# Editing a nanobody against a CDI immunity protein domain-containing protein

The target was a CDI immunity protein domain-containing protein from Gammaproteobacteria.

Target sequence: MIGYINEEVYSSDLMPLLWCLGFGITGGQDLEYYLRGTIGKDPLEPVGGDPGWSLAPELQEDGTTIYCAWVHEMMGLEPNEGDYEEDIVKFHIRQGLENVLKEQPSRREEIERIFRKYDL

Starting nanobody, numbered sequentially rather than by an antibody scheme: EVQLVESGGGLVQPGGSLTLSCAASGFTFSGYSLAWYRQAPGKKRELVAGIFSTGFPVYMDSVKGRFTISRDNAKNSVYLQMNSLRAEDTAVYYCAAFPGWSILPEYWGQGTLVTVSS

Predicted structure:
């Protein structure tokens, strides 16, 4: 049986997502700080930073999660928001963390722990 | 005093290459994210590419695959390698710095002109 996802629910422009992930990976003193609220879905943890980005998970009636990315218009993105499926979000989190590992090899254990914890 | 000084702009033919540099001083460079913006005559300043303090790079679709942003924390510098240049890349290019947790640029350079013309 072949299932199809309605593409009209998800944004095709990845720029809002990728900029949110840059802020999310960069913004804390550890790489997990913003992951706990986003892909970790902990409602007590932050999903964005002041003054202007968020990547909020929103559980849908069918049990899937849509990630609503927003970046403040002062950043100059167009579009500055979009909605993304979890597989795309996780893929780009992994890609971003692999880039950090290349640039900062001393963070290998931290990054590998995150990969295991979030099934990345 | 904080300074961001761009260099490397010039006149280049379509299809050519340039490397822009931005040298920073007066702040802890490794704690900042950097971005390149550009402004063509009669147009609004637009984002081109960014590189976060962790080294995570981001590009606008119009330059992805042609431009590469990089940083060298030892030299307090950020670079933009521009390949396959087109007439629409003609602009003044600005380096901007912002704290890694914020999208609000705190510091701006004065700009370097890139002209792509036959």
């Amino acid at each position: 049986m072949i299932g199809y996802i309605n593409e009209e629910v998800y944004s095709s422009d990845l720029m809002p997502l990728l900029w949110c992930l840059g802020f999310g990976i960069t913004g804390g003193q550890d790489l997990e700080y913003y992951l706990r609220g986003t892909i970790g879905k902990d409602p007590l943890e932050p999903v964005g930073g002041d003054p202007g980005w968020s990547l909020a998970p929103e559980l849908q009636e069918d049990g899937t999660t849509i990630y609503c990315a927003w970046v403040h218009e002062m950043m100059g993105l167009e579009p500055n928001e979009g909605d993304y499926e979890e597989d795309i979000v996780k893929f780009h989190i992994r890609q971003g963390l692999e880039n950090v590992l290349k640039e900062q090899p001393s963070r290998r254990e931290e990054i590998e722990r995150i990969f295991r914890k979030y099934d990345l | 005093e904080v300074q961001l000084v761009e260099s490397g702009g010039g006149l280049v033919q379509p299809g050519g290459s340039l490397t822009l540099s931005c040298a920073a001083s007066g702040f802890t460079f490794s704690g900042y994210s950097l971005a390149w913006y550009r402004q063509a005559p009669g147009k609004k300043r637009e984002l081109v590419a960014g590189i976060f303090s962790t080294g995570f790079p981001v590009y606008m679709d119009s330059v992805k695959g042609r431009f590469t942003i990089s940083r060298d924390n030892a030299k307090n510098s950020v670079y933009l390698q521009m390949n396959s240049l087109r007439a629409e890349d003609t602009a003044v290019y600005y380096c901007a710095a912002f704290p890694g947790w914020s999208i609000l640029p705190e510091y701006w350079g004065q700009g370097t002109l890139v002209t792509v013309s036959s």

All structures and outcomes here were predicted by computation, not measured in an assay.

## Trial 1: S102T

S102T, in CDR3, left predicted binding about the same. The binder's Ser102 had only grazed target Phe23 and Pro51, and threonine, one methyl group larger, grazed Pro51 alone. Small contact changes elsewhere brought no net benefit, so the starting design remained the baseline.

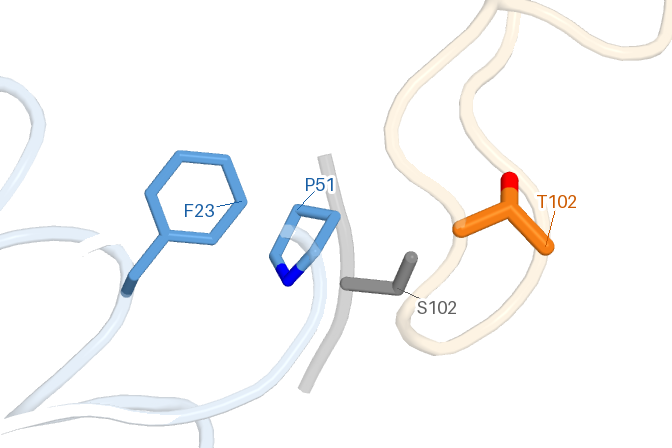
S102T beside target Phe23 and Pro51, with the old side chain gray, the new one orange and target residues blue. Each close-up shows one of several predicted models, with close polar atoms joined by dashes; some don't hold up in repeat predictions, and the text doesn't count them.

## Trial 2: F98D+G100L+L104I

The CDR3 variant F98D+G100L+L104I was predicted to bind more weakly and was dropped. In the baseline, Phe98 lay against target Phe23 and Met75, Leu104 met target Pro51 and Met74, and Gly100 skimmed the helix carrying target Phe23. The variant could not be placed reliably. A charge in a nonpolar patch or crowding at position 100 could have been responsible, but the edits were not separated.

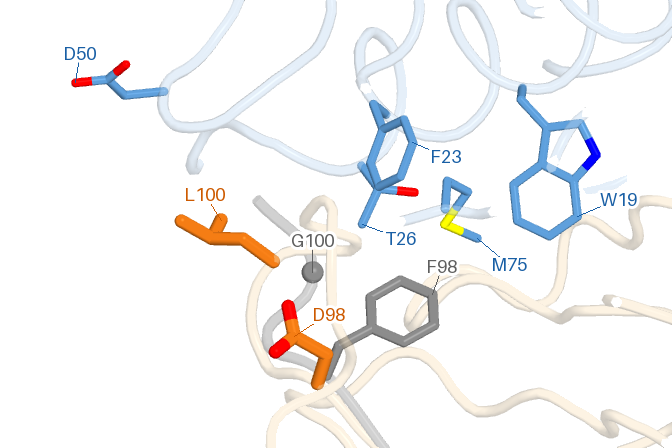
G100L and F98D laid onto the baseline's pose, near target Trp19, Phe23, Thr26 and Met75.

## Trial 3: F52E

F52E, in CDR2, was computed to be unfavorable and was not kept. The binder's Phe52 had covered target Trp19, Gly22, Phe23 and Thr26, a largely nonpolar helix face. With glutamate, no dependable binding arrangement emerged, probably because burying a carboxylate there would strip away its water without supplying a countercharge.

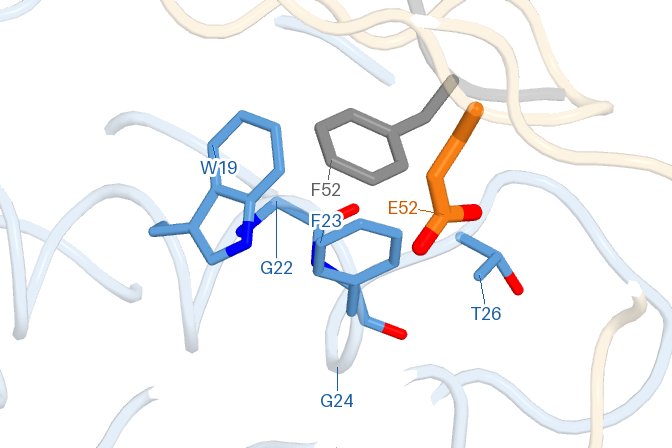
F52E with target Trp19, Gly22, Phe23 and Thr26.

## Trial 4: F56L+I103P

With F56L+I103P, the nanobody was predicted to bind more tightly, and both edits entered the baseline. In CDR2, Phe56 had touched target Leu21, Gly22 and Gly96. Leucine met Gly96 and Asn99, and its backbone took over the hydrogen bond to Asn99 from binder Gly55.

In CDR3, Pro103 kept isoleucine's contacts with target Phe23, Gly52 and Met75 and exchanged His72 for Val71. Binder Leu104 picked up target His72, while binder Trp101 gained a backbone hydrogen bond to target Trp53. Proline restricts the backbone and may have steadied the loop, though this trial alone could not credit either edit.

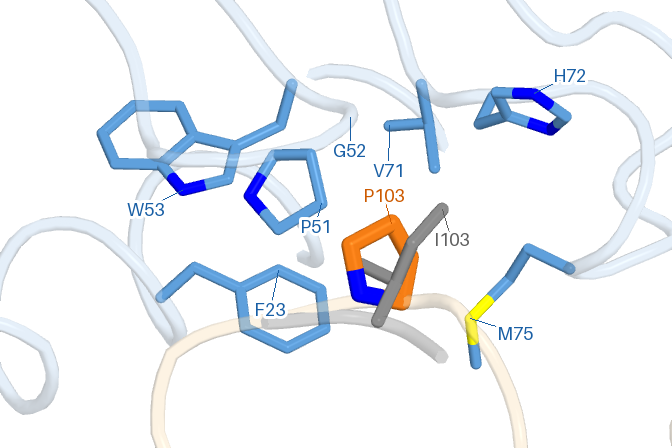
I103P among target Phe23, Gly52, Trp53, Val71, His72 and Met75.

## Trial 5: G50V+W101Y

G50V+W101Y was expected to hurt, so the baseline stood. Gly50 in CDR2 had lightly touched target Trp19, and Trp101 in CDR3 had bonded to target Trp53 through its backbone. The variant's position on the target was uncertain. Tyrosine could in principle make the same bond, so crowding by valine was a plausible but untested cause.

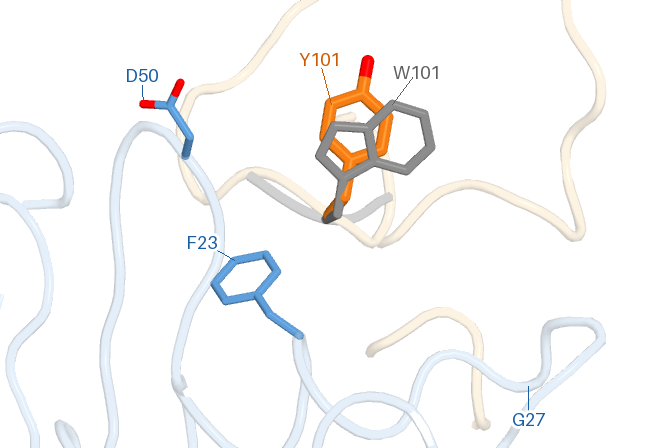
W101Y near target Phe23, Gly27 and Asp50.

## Trial 6: P57A+P103V

Weaker binding was predicted for P57A+P103V, which was set aside. Pro57 in CDR2 had no consistent target contact, whereas binder Pro103 nestled among target Phe23, Gly52, Val71 and Met75. There was no reliable complex to inspect, but removing two prolines may have loosened both loops.

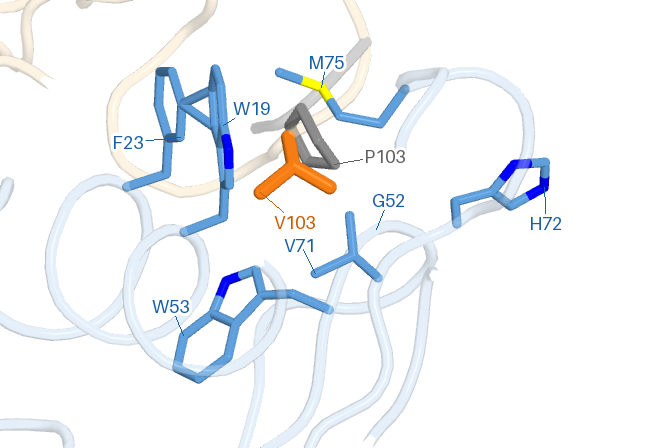
P103V with target Phe23, Gly52, Val71 and Met75.

## Trial 7: F52L+V58M+F98L

F52L+V58M+F98L was computed to be favorable and became the baseline. In CDR2, Leu52 retained target Trp19 and Gly22 but gave up Phe23, while the longer Met58 added target Met15 to valine's contacts with Leu18 and Trp19. In CDR3, Leu98 met target Met75 as phenylalanine had.

Nearby, binder Ser33 gained target Trp19, binder Leu56 traded target Asn99 for Tyr10, and framework Leu47 moved from target Trp19 and Met75 to Gly76. All three edits preserved nonpolar character and together may have improved the fit. Neither position 52 nor 98 appeared to require an aromatic ring.

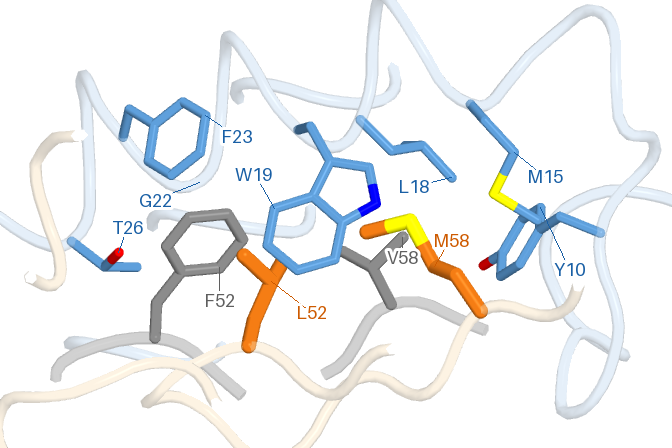
F52L and V58M against target Met15, Leu18, Trp19, Gly22 and Phe23.

## Trial 8: P103I

The reversion P103I was predicted to bind much more weakly, and proline stayed. Binder Pro103 had contacted target Phe23, Gly52, Trp53, Val71 and Met75, but with isoleucine the nanobody had no trustworthy placement. This single edit showed that proline mattered in this baseline. Since both residues are nonpolar, its compact shape or rigidity was the likely advantage.

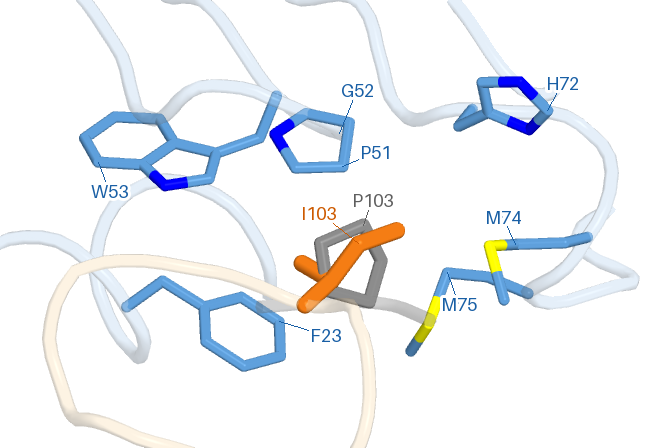
P103I among target Phe23, Gly52, Trp53 and Met75.

## Trial 9: S33N

S33N, in CDR1, was expected to help and was carried forward. Serine and asparagine both rested against target Trp19, and the only other change was that binder Pro103 lost target Trp53. The larger amide may have filled the space better, but the contacts did not explain the gain.

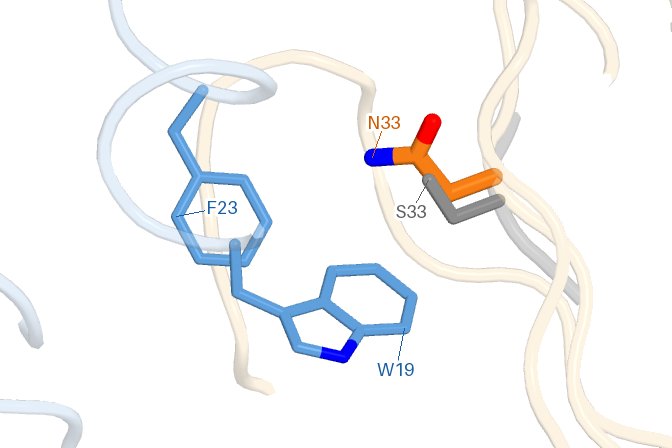
S33N beside target Trp19 and Phe23.

## Trial 10: L52M+G55R+W101L

L52M+G55R+W101L was computed to be strongly unfavorable and was discarded. Binder Met52 still met target Trp19 and Gly22, and binder Leu101 preserved the backbone bond to target Trp53. In CDR2, Arg55 found no lasting partner where glycine had brushed target Tyr4, and neighboring Leu56 lost Tyr4 too. These modest changes did not reveal which edit caused so large a drop.

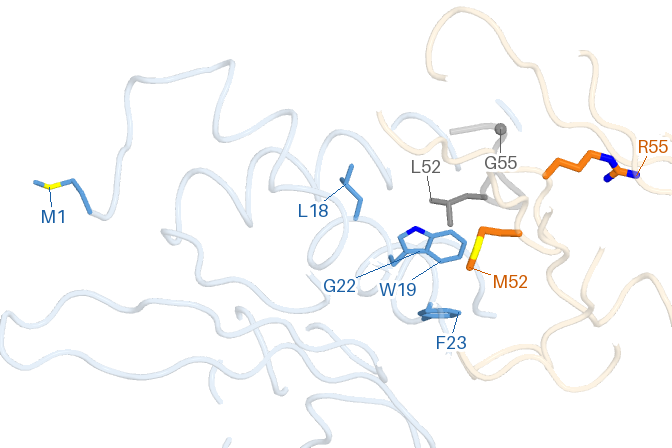
L52M and G55R with target Met1, Leu18, Trp19 and Gly22.

## Trial 11: L56V

Much weaker binding was predicted for L56V, so leucine remained. In this baseline, Leu56 in CDR2 lay against target Tyr4, Tyr10 and Leu18. Valine lost that cluster and merely grazed target Asn99, while framework Met60 lost target Glu78. Valine is shorter and branches closer to the backbone, so it probably lacked the necessary reach.

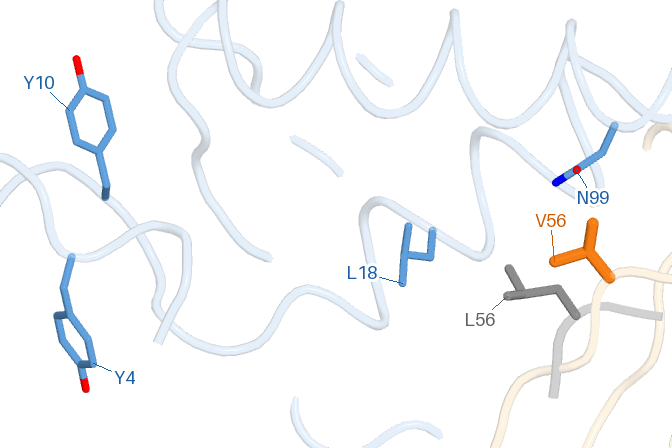
L56V with target Tyr4, Tyr10, Leu18 and Asn99.

## Trial 12: W101N+P103V

W101N+P103V was expected to hurt substantially and was not adopted. Binder Asn101 hydrogen-bonded to target Tyr34 in place of the backbone bond to Trp53, while binder Val103 kept proline's partners and added target Trp53.

The nanobody also shifted. Its Lys44 gained a salt bridge to target Glu78, but its Asn33, Leu47 and Leu56 lost target Trp19, Gly76 and Tyr4, respectively. The new polar contacts apparently did not make up for the disturbed fit.

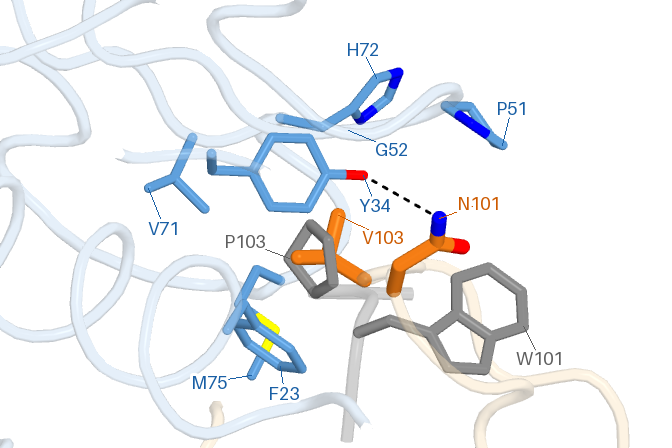
P103V and W101N near target Phe23, Tyr34, Gly52, Val71 and Met75.

## Trial 13: G55L

G55L was computed to be roughly neutral, leaving the baseline unchanged. This CDR2 position exchanged a glancing contact with target Tyr4 for one with Glu103. There seemed to be room for a side chain, but little for leucine to grip.

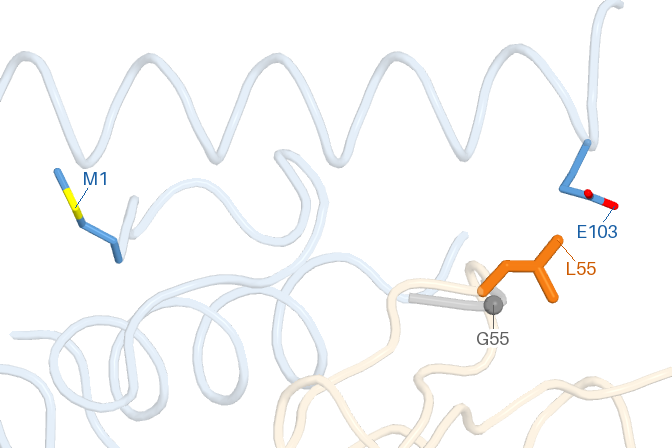
G55L near target Met1 and Glu103.

## Trial 14: N33I+T54Y

The N33I+T54Y variant was predicted to bind far more weakly and was dropped. In CDR1, Ile33 kept target Trp19 and added Phe23. In CDR2, Tyr54 reached target Gly96, Asn99 and Val100 instead of Thr26, which threonine had touched.

Meanwhile, binder Leu56 lost target Tyr4, binder Met60 lost target Glu78, and binder Leu47 swapped target Gly76 for Met75. Extra contacts at the edited sites may have come at the expense of the wider fit, though neither edit was tested alone.

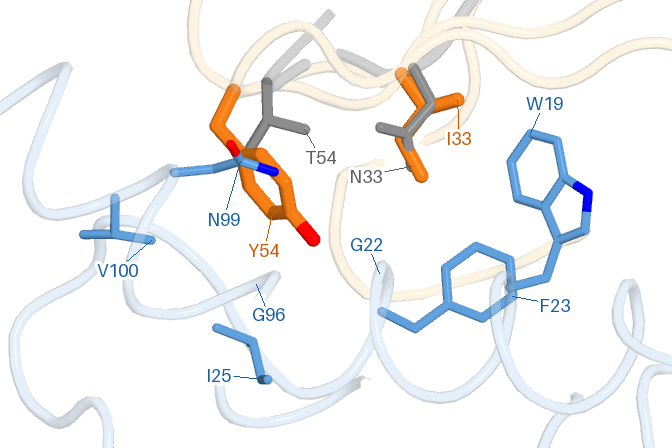
T54Y and N33I with target Trp19, Phe23, Gly96, Asn99 and Val100.

## Trial 15: G55E

G55E was expected to hurt badly, and glycine was retained. Where binder Gly55 had brushed target Tyr4, glutamate brought a negative charge close to target Glu103. Framework Met60 also lost target Glu78. Because leucine had been tolerated here, charge repulsion was a likelier explanation than size.

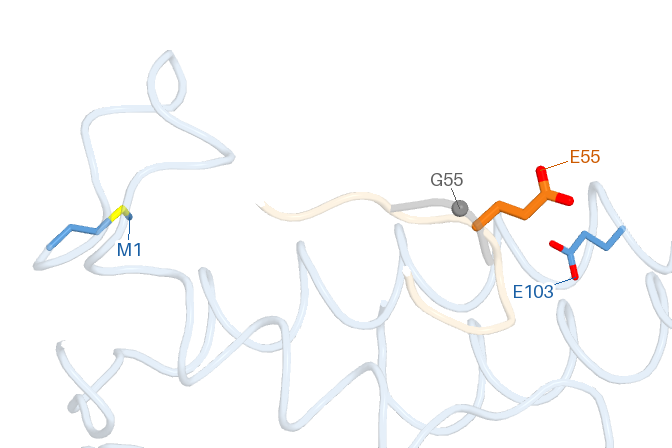
G55E near target Met1 and Glu103.

## Trial 16: S102R

S102R was computed to be highly unfavorable and was not kept. Arginine lay against target Pro51, which serine had only skimmed, but binder Leu56 lost target Tyr4 and Tyr10, and framework Tyr37 lost its packing against target Met75. Given that the small threonine had been tolerated earlier, a long, charged side chain in this part of CDR3 may have unsettled the rest of the interface.

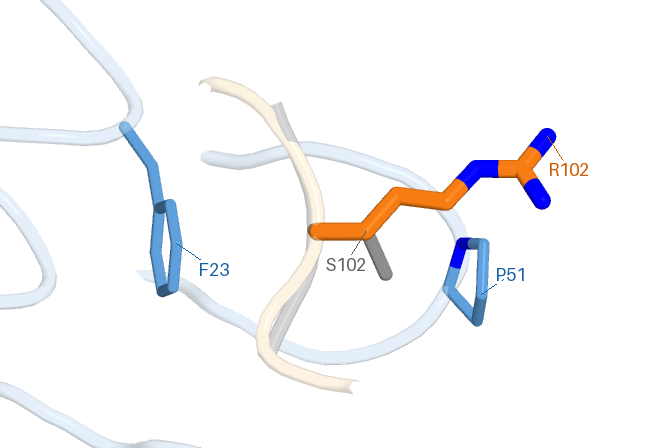
S102R beside target Phe23 and Pro51.

## Trial 17: L56F+G100A+P103V

Far weaker binding was predicted for L56F+G100A+P103V, and the baseline held. Binder Leu56 had engaged target Tyr4, Tyr10 and Leu18, binder Gly100 had skirted target Gly22, Phe23 and Gly27, and binder Pro103 had occupied the patch around target Val71. The variant gave no dependable complex. The result matched other losses of Pro103, but added bulk at 56 or 100 could also have contributed.

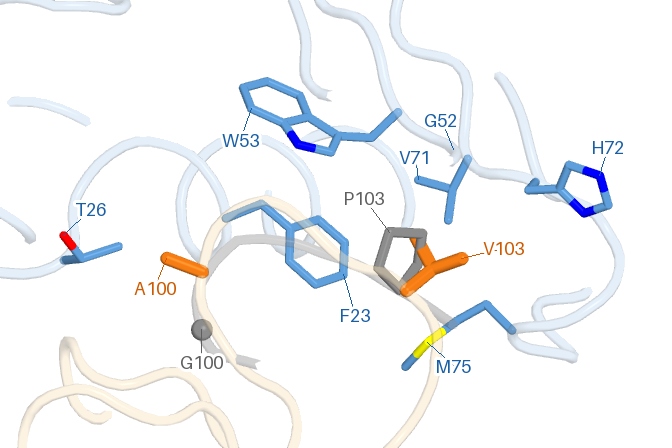
P103V and G100A with target Phe23, Thr26, Gly52, Val71 and Met75.

## Trial 18: L56V+M58V

L56V+M58V, both in CDR2, was expected to hurt greatly and was discarded. Val56 again gave up target Tyr4, Tyr10 and Leu18 for a faint contact with Asn99, whereas Val58 kept target Met15, Leu18 and Trp19. Framework Met60 lost target Leu77, and framework Lys64 lost its hydrogen bond to the backbone of target Tyr10. L56V alone had already caused a large predicted loss, so the contribution of M58V was unclear.

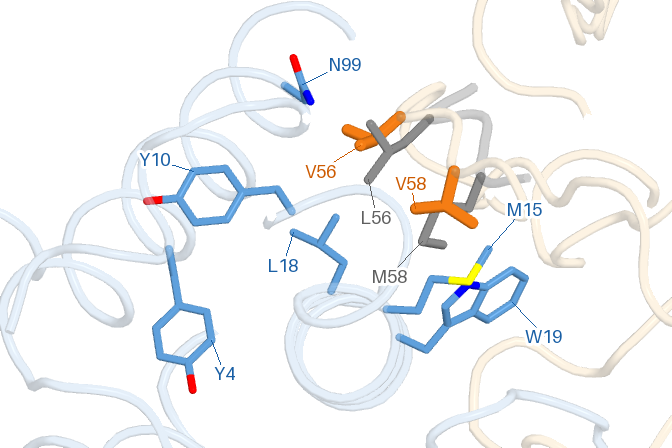
M58V and L56V with target Tyr4, Tyr10, Met15, Leu18 and Trp19.

## Trial 19: L98K

With L98K, the nanobody was predicted to bind much more weakly, so leucine stayed. Leu98 in CDR3 had rested on target Met75, and the lysine variant could not be positioned with confidence. Phenylalanine and leucine had both been accommodated, while lysine and the earlier combination containing aspartate had not, suggesting that this site disfavored charge.

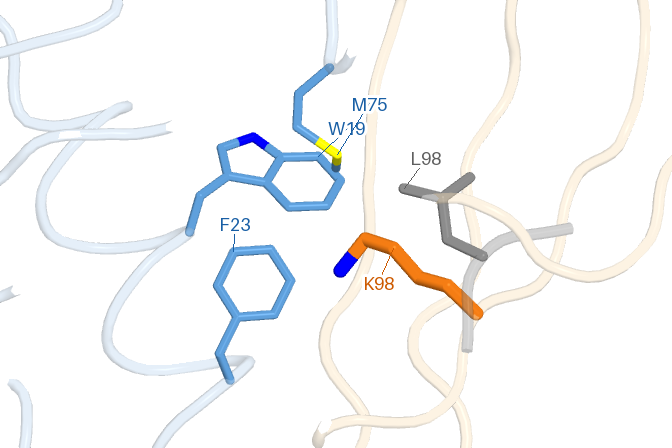
L98K near target Trp19, Phe23 and Met75.

## The final design and what the target wants

The best design came from trial 9 and carried S33N+F52L+F56L+V58M+F98L+I103P. It was predicted to bind far more tightly than the start, with a confidently modelled interface.

Final sequence: EVQLVESGGGLVQPGGSLTLSCAASGFTFSGYNLAWYRQAPGKKRELVAGILSTGLPMYMDSVKGRFTISRDNAKNSVYLQMNSLRAEDTAVYYCAALPGWSPLPEYWGQGTLVTVSS

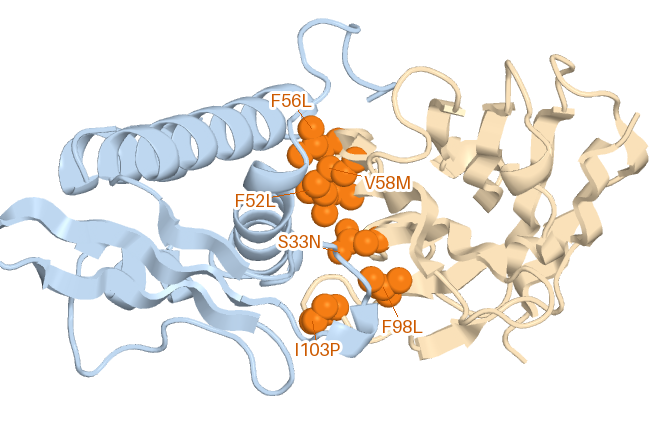
The final complex, with the target pale blue, the binder pale orange and side chains that differ from the start as orange spheres.

The predictions favored nonpolar side chains of suitable length along the target helix from Met15 to Phe23. In CDR2, that meant leucine at 52 against target Trp19 and Gly22, methionine at 58 against Met15, Leu18 and Trp19, and leucine at 56 reaching Tyr4, Tyr10 and Leu18. In CDR1, asparagine at 33 was preferred to serine beside target Trp19.

In CDR3, they favored proline at 103 among target Phe23, Gly52, Val71 and Met75, and a nonpolar residue at 98 on Met75. Binder Trp101 bonded through its backbone to target Trp53, and binder Leu104 covered target Pro51, His72 and Met74. The framework contributed too, with Tyr37, Leu47 and Met60 along target residues 75 to 78, and Asp61 and Lys64 hydrogen-bonding to target Ser12.

The clearest things to avoid in the binder, according to the single-edit predictions, were glutamate at 52 or 55, lysine at 98, arginine at 102, valine at 56 and isoleucine at 103. Larger side chains that gained a local contact while pulling binder Leu56 from the target's tyrosines were also disfavored.